Student: What surface does this antibody Fv cover on its target, a bacterial acylphosphatase?

Target: MSAERLRRVHGVVHGFVQGVGFRAYARRQAATCGVSGWVRNRADGAVEFCAEGSVTAVEEYLTAMRRGPGYSEVEQVAVLKDEFIELPSGNGFEIRF

Starting Fv: VH: QVQLQESGPGLVEPSGTLSLTCAVSGGSISGYSLYTWVRQTPGTGLEWIGEIDTDGLTFYNPSLKSRVTISVDKSKNQFSLKLSSVIAADTAAYYCARDRGDLDALAYWGQGTLVTVSS VL: DIQMTQSPSSLSASVGDRVSITCRASQNISKSLNWYQQKPGKAPKLLINAATNLQSGVPSRVSGSGSGTDFTLTISSLQSEDFATYYCQQSYNIPTTFGQGTKVEIK

In silico complex, binder last:
């Protein structure tokens, strides 16, 4: 397995996670962890995200997603896709509406 | 209705420290939020100084990082800015601001306060 | 840092005119672009977030468009209260950065 590989995770956060500043928290955690990607609210009350970065950075980001901001209650982080990538799709983090 | 109000000295000597406080009223610093300082000059326009989240994590403009400290005091419902080693170019209107929920944009702004750096 | 370039720097128009202001990002920022209006002596006021999302209380004659690097703020029928300076801001990357502003003067 190649060292310094990039990773992309597509996931969904379930629980009491909308209306609590989760997307702002997610963007801030992305900057702290050094990942790029996006986050959005889903119609079913979940928060959906994509995170790209080093394997370690993405693991730290997933830990932050499992924790959530102080007013949230994260019940599950469902990983829909988890893959190695050659090049990132961006170098920033977007809140999608 | 949430309101923000800047306060602090309007005149600072060169090489001194600019120190401002933003009082939050009509609500509390609670839940996850981001609190921001922005400054403005007629010549340079709007410049983001930095921000602090409700857990005390800060992000600063790299151009100012060595001189800037932002802090939050939840018990006083305030956050603050310190800018050290000021020069004439630091003369500006200073604003505090925050997001409304997850807009990724500054929805609430204080009225602004002019800080002049001169002897 | 992502540089935001607005054009024009100023414009004059009459009540009823259609006005467009452009903002160009130095790199792709997707739709992470906000627009503010500022009147003399006042703080900026958020008009639009995420390129196209009109804020509550902003008249429908104001609209935003674009994605990637090129963005436009349009006022479809200029009113006297639209005299102001307009700023774009990218929210894609830290440090968040603003355009230099566009002053709209009403003839």
């Amino acid at each position: 397995m190649s060292a310094e590989r990039l990773r992309r995770v597509h996931g969904v956060v379930h629980g009491f996670v909308q209306g609590v500043g989760f997307r702002a928290y997610a963007r801030r955690q992305a900057a702290t962890c050094g990942v790029s990607g996006w986050v959005r609210n889903r119609a079913d009350g979940a928060v959906e995200f994509c995170a790209e970065g080093s394997v370690t950075a993405v693991e730290e980001y997933l830990t932050a997603m499992r924790r959530g901001p102080g007013y949230s209650e994260v019940e599950q982080v469902a990983v829909l896709k988890d893959e190695f990538i050659e090049l990132p799709s961006g170098n920033g983090f977007e809140i999608r509406f | 209705q949430v309101q923000l109000q800047e306060s602090g000295p309007g005149l600072v000597e060169p090489s001194g420290t600019l120190s401002l406080t933003c009082a939050v009223s009509g609500g509390s610093i609670s839940g996850y939020s981001l609190y921001t300082w922005v400054r403005q000059t007629p010549g340079t326009g709007l410049e983001w100084i930095g921000e602090i989240d409700t857990d005390g994590l800060t992000f600063y403009n790299p151009s100012l990082k060595s001189r800037v400290t932002i802090s939050v005091d939840k018990s006083k419902n305030q956050f603050s800015l310190k800018l050290s080693s000021v020069i004439a170019a630091d003369t500006a209107a200073y604003y505090c601001a925050r997001d409304r929920g997850d807009l990724d944009a500054l929805a609430y702004w204080g009225q602004g306060t002019l800080v002049t750096v001169s002897s | 840092d992502i540089q935001m370039t607005q054009s024009p720097s100023s414009l004059s128009a009459s009540v009823g005119d259609r006005v467009s202001i452009t903002c160009r990002a130095s790199q792709n920022i997707s739709k992470s672009l906000n627009w503010y209006q500022q009147k003399p002596g006042k703080a900026p006021k958020l008009l639009i977030n995420a390129a196209t999302n009109l804020q509550s209380g902003v008249p429908s004659r104001v609209s935003g468009s674009g994605s990637g690097t090129d963005f436009t703020l349009t006022i479809s029928s200029l009113q006297s209260e639209d005299f102001a300076t307009y700023y774009c801001q990218q929210s894609y990357n830290i440090p968040t950065t603003f355009g230099q502003g566009t002053k709209v003067e009403i003839k």

Tutor: It covers an arginine-bearing helix from F22 to T32, the loop around P69, and the stretch from N91 to F97. Antibody residues carry HC or LC for heavy or light chain, unprefixed residues are the target's, and numbering is sequential along each chain. All structures and binding changes here are computed, with no measurement to confirm them.

Student: The first trial makes HC G101D and LC P95Y. I claim it beats the starting design, our incumbent. Agree?

Tutor: Disagree; predicted binding is worse. HC D101 gains a hydrogen bond from its backbone to R23, while LC position 95 still has no steady contact. Elsewhere, HC D53 gains a salt bridge to R28, but HC D104 stops packing against R27 and LC Y92 against F93. Those losses may outweigh the gains.

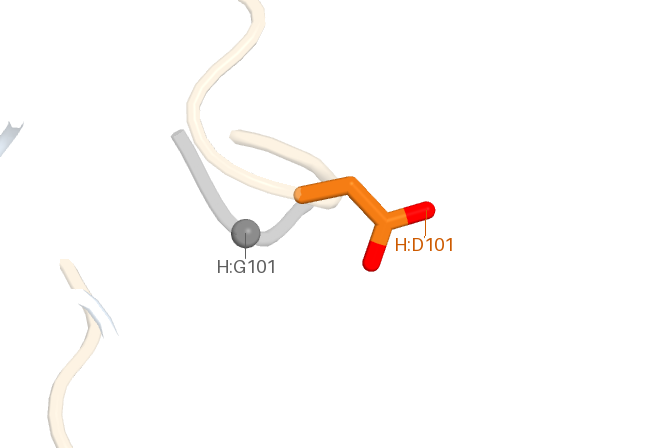
HC G101D, with the old side chain gray and the new orange; target residues, blue in these close-ups, are too distant to appear. In every panel, a dashed line is a polar contact in that particular model; the text follows the consensus of the predictions, so the two can differ.

Student: Should I expect HC F59M with HC D102H to leave binding intact or change it?

Tutor: Expect a change, much for the worse, with no reliable pose. In the incumbent, HC F59 lies against R28 and A31, while HC D102 forms a salt bridge with R23 and hydrogen-bonds to the backbone of R23 and A24. Carboxylates suit such exposed backbone near a helix's start, and histidine lacks that negative charge.

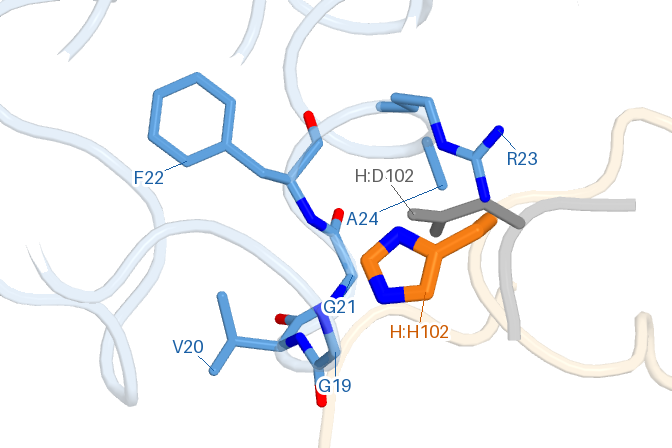
HC D102H overlaid on the incumbent's pose, near G21, R23 and A24.

Student: Pick the word for HC Y32I, HC D102Y, HC L103F and LC Y92N: stronger or weaker?

Tutor: Far weaker in the prediction, and the complex is uncertain. HC L103 only grazes F97, but the other three hold substantial contacts. Besides HC D102's salt bridge, the variant gives up HC Y32's ring against G21, A24, Y25 and P69, and LC Y92's along G92 to E94.

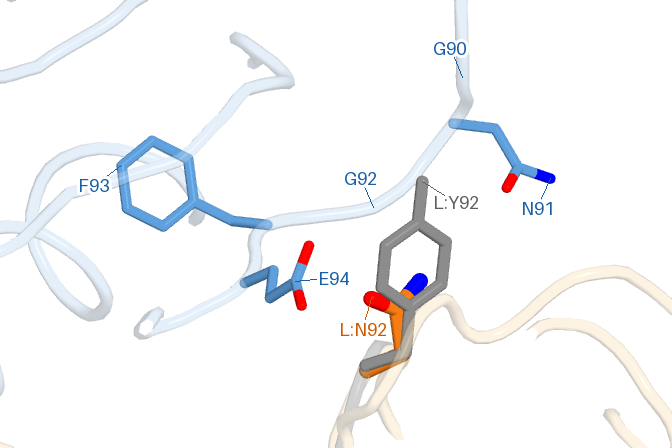
LC Y92N overlaid on the incumbent's pose, beside G92, F93 and E94.

Student: Claim: HC G101D with HC D104N binds better than the incumbent. Agree or disagree?

Tutor: Agree, it is predicted to bind better and becomes the incumbent. HC N104 trades aspartate's salt bridge with R27 for a hydrogen bond, still packing against R27 and I95. HC D101 again reaches R23 through its backbone, and HC D102 adds packing on A24. Shifting the negative charge along CDR-H3 may suit these arginines, though neither replacement is isolated.

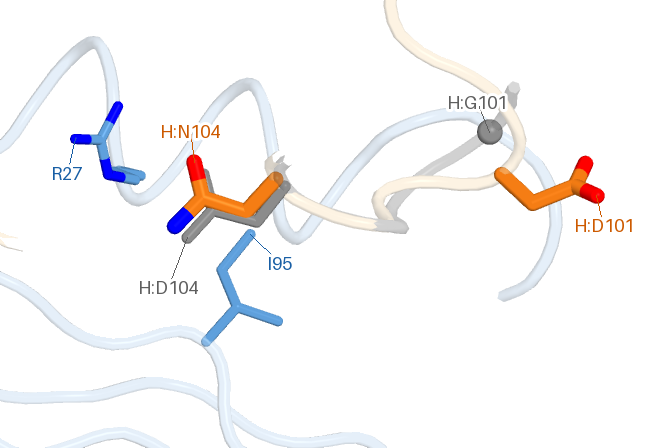
HC D104N and HC G101D, with R27 and I95.

Student: Would HC E51D with HC D102N preserve binding or alter it?

Tutor: Alter it, with a large predicted loss and no dependable pose. Both look conservative, but both affect salt bridges. Aspartate at HC 51 may be too short to reach R28, and asparagine at HC 102 offers R23 no charge.

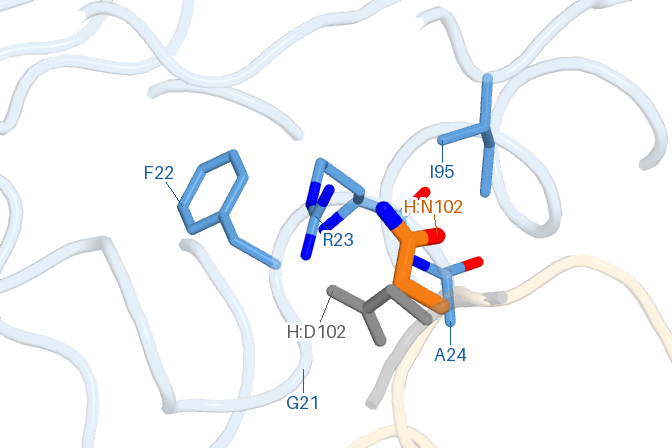
HC D102N overlaid on the incumbent's pose, near G21, R23 and A24.

Student: Stronger or weaker with HC G31V and LC S91D?

Tutor: Neither; the prediction is about equal, so the incumbent stays. HC V31 packs against V20 and Y71, where glycine only brushed Y71. LC position 91 keeps its bond to R27, made through backbone available to either residue. The extra packing brings no evident net benefit.

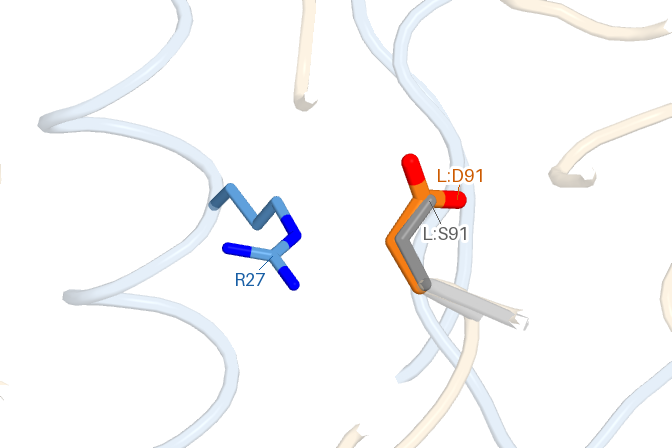
LC S91D beside R27.

Student: I claim HC S30G, HC L34I, HC D55E and HC G56E improve on the incumbent. Agree?

Tutor: Agree; modelled binding improves, and all four carry forward. HC D55 had no stable contact, whereas the longer glutamate packs against Y25 and forms a salt bridge with R67. That is the likeliest contributor, since HC 34 packs against R28 as before, HC 30 still just skims Y71, and HC 56 makes no lasting contact.

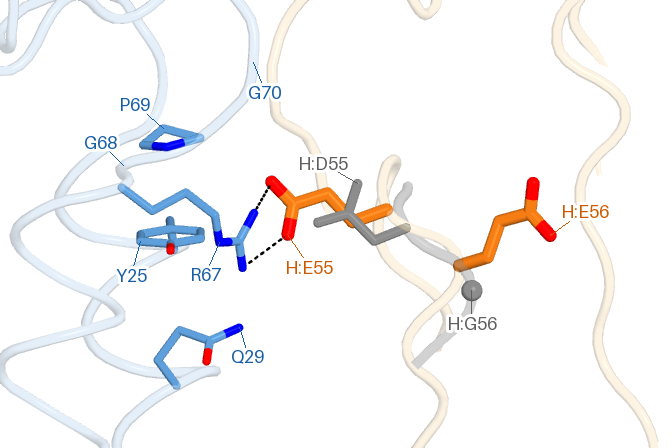
HC D55E and HC G56E, near Y25, Q29 and R67.

Student: Should I expect HC Y32L, HC I52Y, HC D102E and LC Y92F to change binding?

Tutor: Yes, expect it to be far worse, with no trustworthy placement. HC I52 is marginal to R28, but HC Y32 loses its ring and LC Y92 its hydroxyl, the presumed donor to G92's backbone. Glutamate at HC 102 keeps the charge but may overshoot its partners.

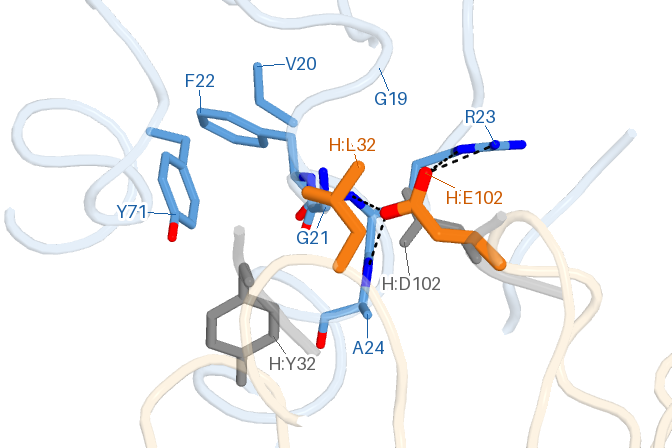
HC D102E and HC Y32L, near G21, R23, A24 and Y71.

Student: Which word fits HC Y32I with HC E55V, stronger or weaker?

Tutor: Weaker, as computed. HC I32 keeps G21 and picks up V20 and Y71, but loses A24, Y25 and P69. HC V55 reaches neither Y25 nor R67. Both replacements thus give up Y25, which smaller, branched side chains seem unable to cover.

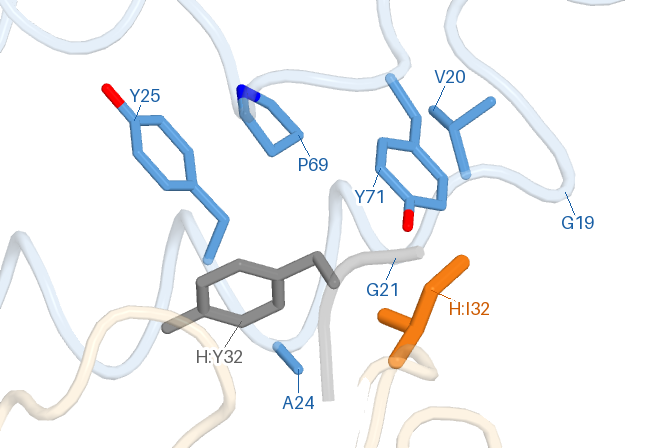
HC Y32I among V20, G21, A24, Y25, P69 and Y71.

Student: Claim: HC L57I with HC T58P is the better binder. Agree or disagree?

Tutor: Agree, by prediction, and it takes over as incumbent. The contacts don't explain it: HC 57 keeps its backbone hydrogen bond to R28, HC 58 stays at that arginine's fringe, and HC F59 even loses packing against T32. Proline might stiffen CDR-H2 usefully, but that is conjecture.

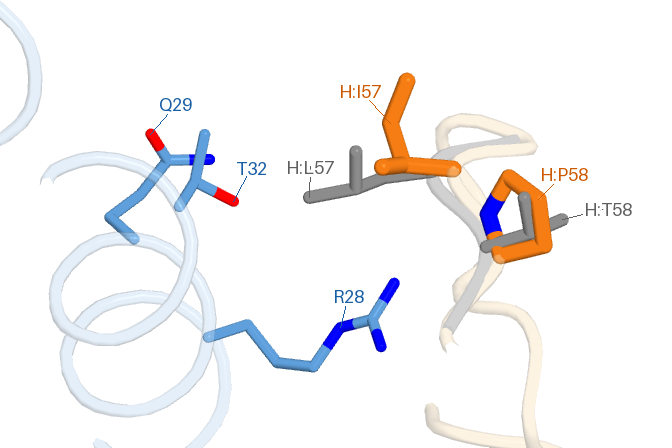
HC L57I and HC T58P, near R28, Q29 and T32.

Student: Do HC E55D and HC P58T leave binding intact?

Tutor: No, they change it for the worse in the model. Both restore starting residues. HC D55 loses the R67 salt bridge and hardly meets Y25, suggesting that reach matters as well as charge. HC 58 remains peripheral, though losing proline could contribute.

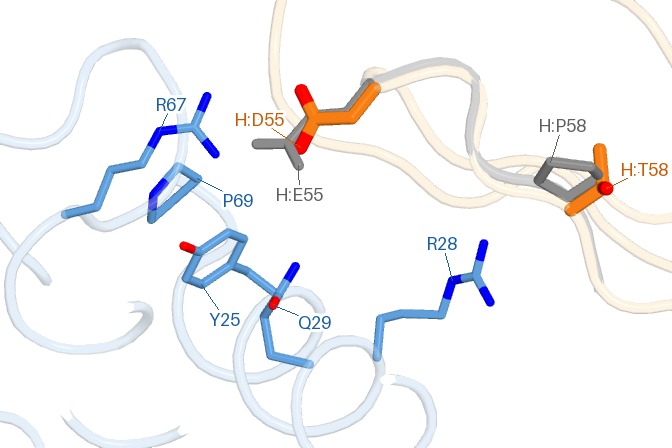
HC E55D and HC P58T, near Y25, R28 and R67.

Student: Pick one for HC G31L, HC E51Y, HC D53Y and HC D99L: stronger or weaker?

Tutor: Much weaker is the prediction, without a credible pose. HC G31 and HC D99 have little or no target contact, but HC E51 and HC D53 both form salt bridges with R28. Two tyrosines remove that charge pairing and probably crowd the arginine.

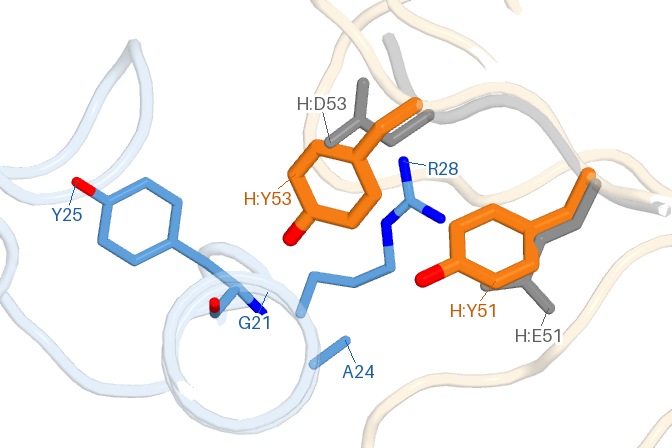
HC D53Y and HC E51Y overlaid on the incumbent's pose, near A24, Y25 and R28.

Student: My claim is that HC Y32H with LC N93D outdoes the incumbent. Agree?

Tutor: Disagree; predicted binding is far worse. Like isoleucine, HC H32 trades A24, Y25 and P69 for V20 and Y71, so a smaller ring seems insufficient. LC 93 is marginal before and after, yet LC K31 loses its backbone bond to E94 and LC Y92 its packing against F93. Both chains' contacts suffer.

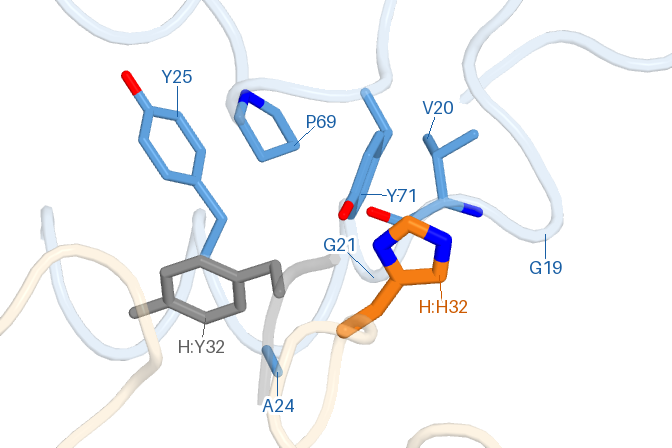
HC Y32H among V20, G21, A24, Y25, P69 and Y71.

Student: Should I expect binding to hold or shift with HC F59V and HC D102I?

Tutor: Expect a steep drop, with no reliable binding geometry. Valine offers R28 and A31 less surface than phenylalanine, and isoleucine's side chain can neither pair with R23 nor accept a hydrogen bond from its backbone.

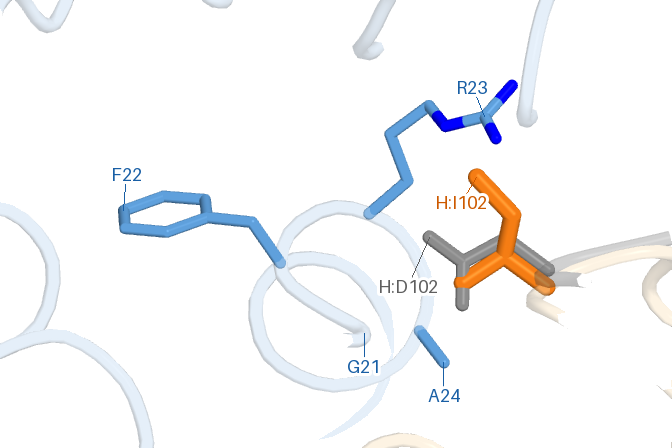
HC D102I overlaid on the incumbent's pose, near G21, R23 and A24.

Student: Stronger or weaker for HC G31D, HC F59D, HC D101N and LC Y92A?

Tutor: Far weaker as modelled, with the pose unresolved. HC G31 only brushes Y71, and HC D101 bonds to R23 through backbone that asparagine shares. I suspect the missing rings more: HC F59 against the helix and LC Y92 along N91 to E94.

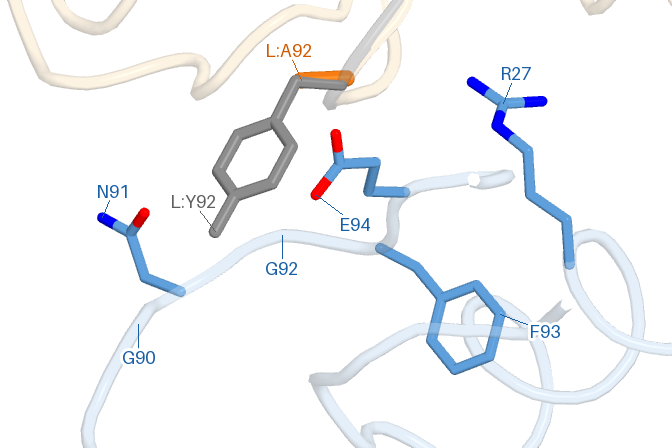
LC Y92A overlaid on the incumbent's pose, beside N91, G92, F93 and E94.

Student: Claim: HC G30A, HC E51Q, HC I52V and HC D102E give a better binder. Agree or disagree?

Tutor: Disagree; it is predicted to be far worse and has no convincing pose. HC 30 and HC 52 contribute little contact. Glutamine at HC 51 keeps the length but drops the charge facing R28, while glutamate at HC 102 keeps the charge but changes the reach to R23. Each site may need both properties.

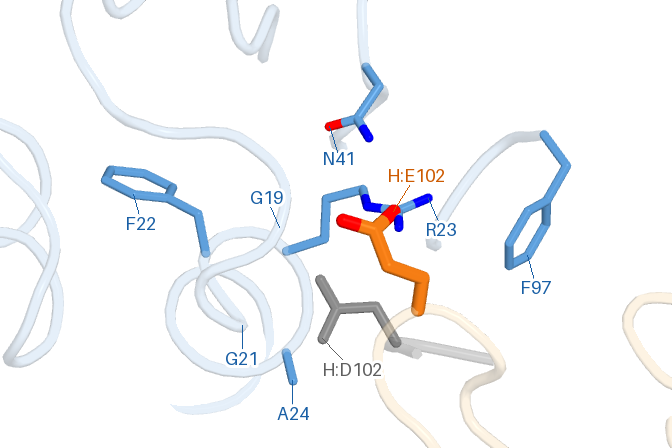
HC D102E overlaid on the incumbent's pose, near G21, R23 and A24.

Student: Will HC Y32E, LC S30R, LC S32A and LC Y92D leave binding intact or change it?

Tutor: Change it, with a severe predicted loss and an uncertain complex. Two packing tyrosines become acids, which are costly to bury. LC S30 hydrogen-bonds to E94 in the incumbent, and LC S32 grazes it. Arginine could in principle pair with E94, but without a pose that remains unknown.

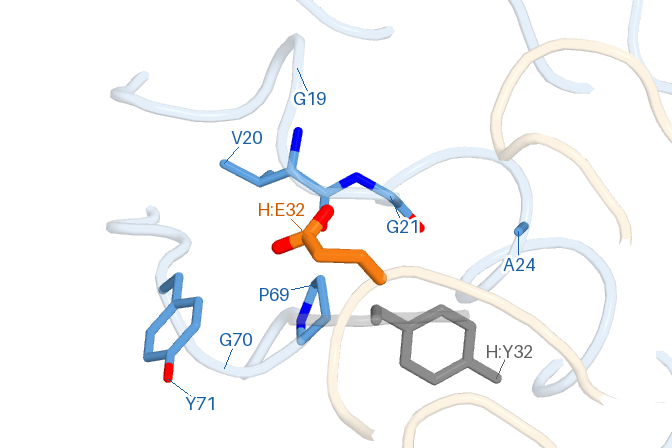
HC Y32E overlaid on the incumbent's pose, near G21, A24, P69 and Y71.

Student: And HC G31Y with HC F59E, stronger or weaker?

Tutor: Much weaker, by prediction. HC Y31 gains packing and a backbone hydrogen bond with Y71, but HC E59 merely skims R28 and T32, where phenylalanine packed against R28 and A31. HC E51's packing against R28 and the light chain's backbone bonds to F93 and E94 also go. An acid apparently cannot substitute for that ring, even beside arginine.

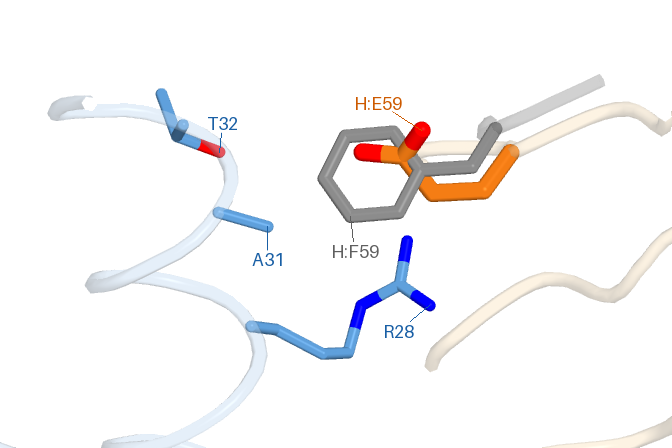
HC F59E near R28, A31 and T32.

Student: Which design is best overall?

Tutor: The one combining S30G, L34I, D55E, G56E, L57I, T58P, G101D and D104N, all on HC. It is predicted to bind far better than the start, with a confidently modelled interface.

Final Fv: VH: QVQLQESGPGLVEPSGTLSLTCAVSGGSIGGYSIYTWVRQTPGTGLEWIGEIDTEEIPFYNPSLKSRVTISVDKSKNQFSLKLSSVIAADTAAYYCARDRDDLNALAYWGQGTLVTVSS VL: DIQMTQSPSSLSASVGDRVSITCRASQNISKSLNWYQQKPGKAPKLLINAATNLQSGVPSRVSGSGSGTDFTLTISSLQSEDFATYYCQQSYNIPTTFGQGTKVEIK

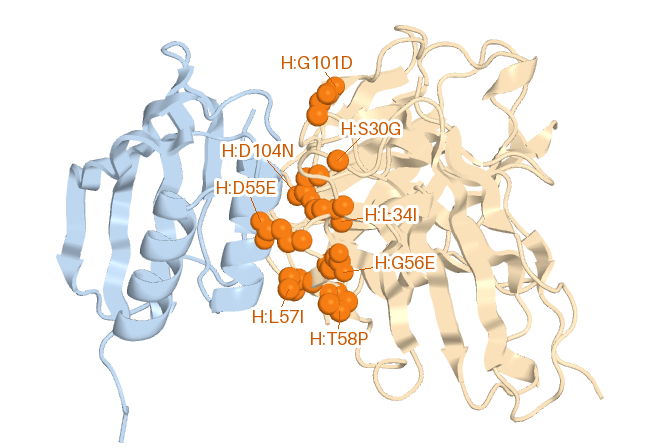
The final complex, with the target pale blue, the binder pale orange and side chains differing from the start as orange spheres.

Student: So what does this target want from a binder?

Tutor: The predictions favor acids of the right length facing its arginines: HC D102 at R23, HC E51 and HC D53 at R28, and HC E55 at R67. At R27, neutral HC N104 serves well in combination with HC D101. They also favor large aromatic rings: HC Y32 across G21, A24, Y25 and P69, HC F59 against R28 and A31, and LC Y92 along N91 to E94.

Every trial tests several replacements together, so individual roles are inferred. Still, the predictions argue against neutralizing or resizing those acids, shrinking those rings or making them acidic, and counting on extra contact with V20 and Y71 to compensate.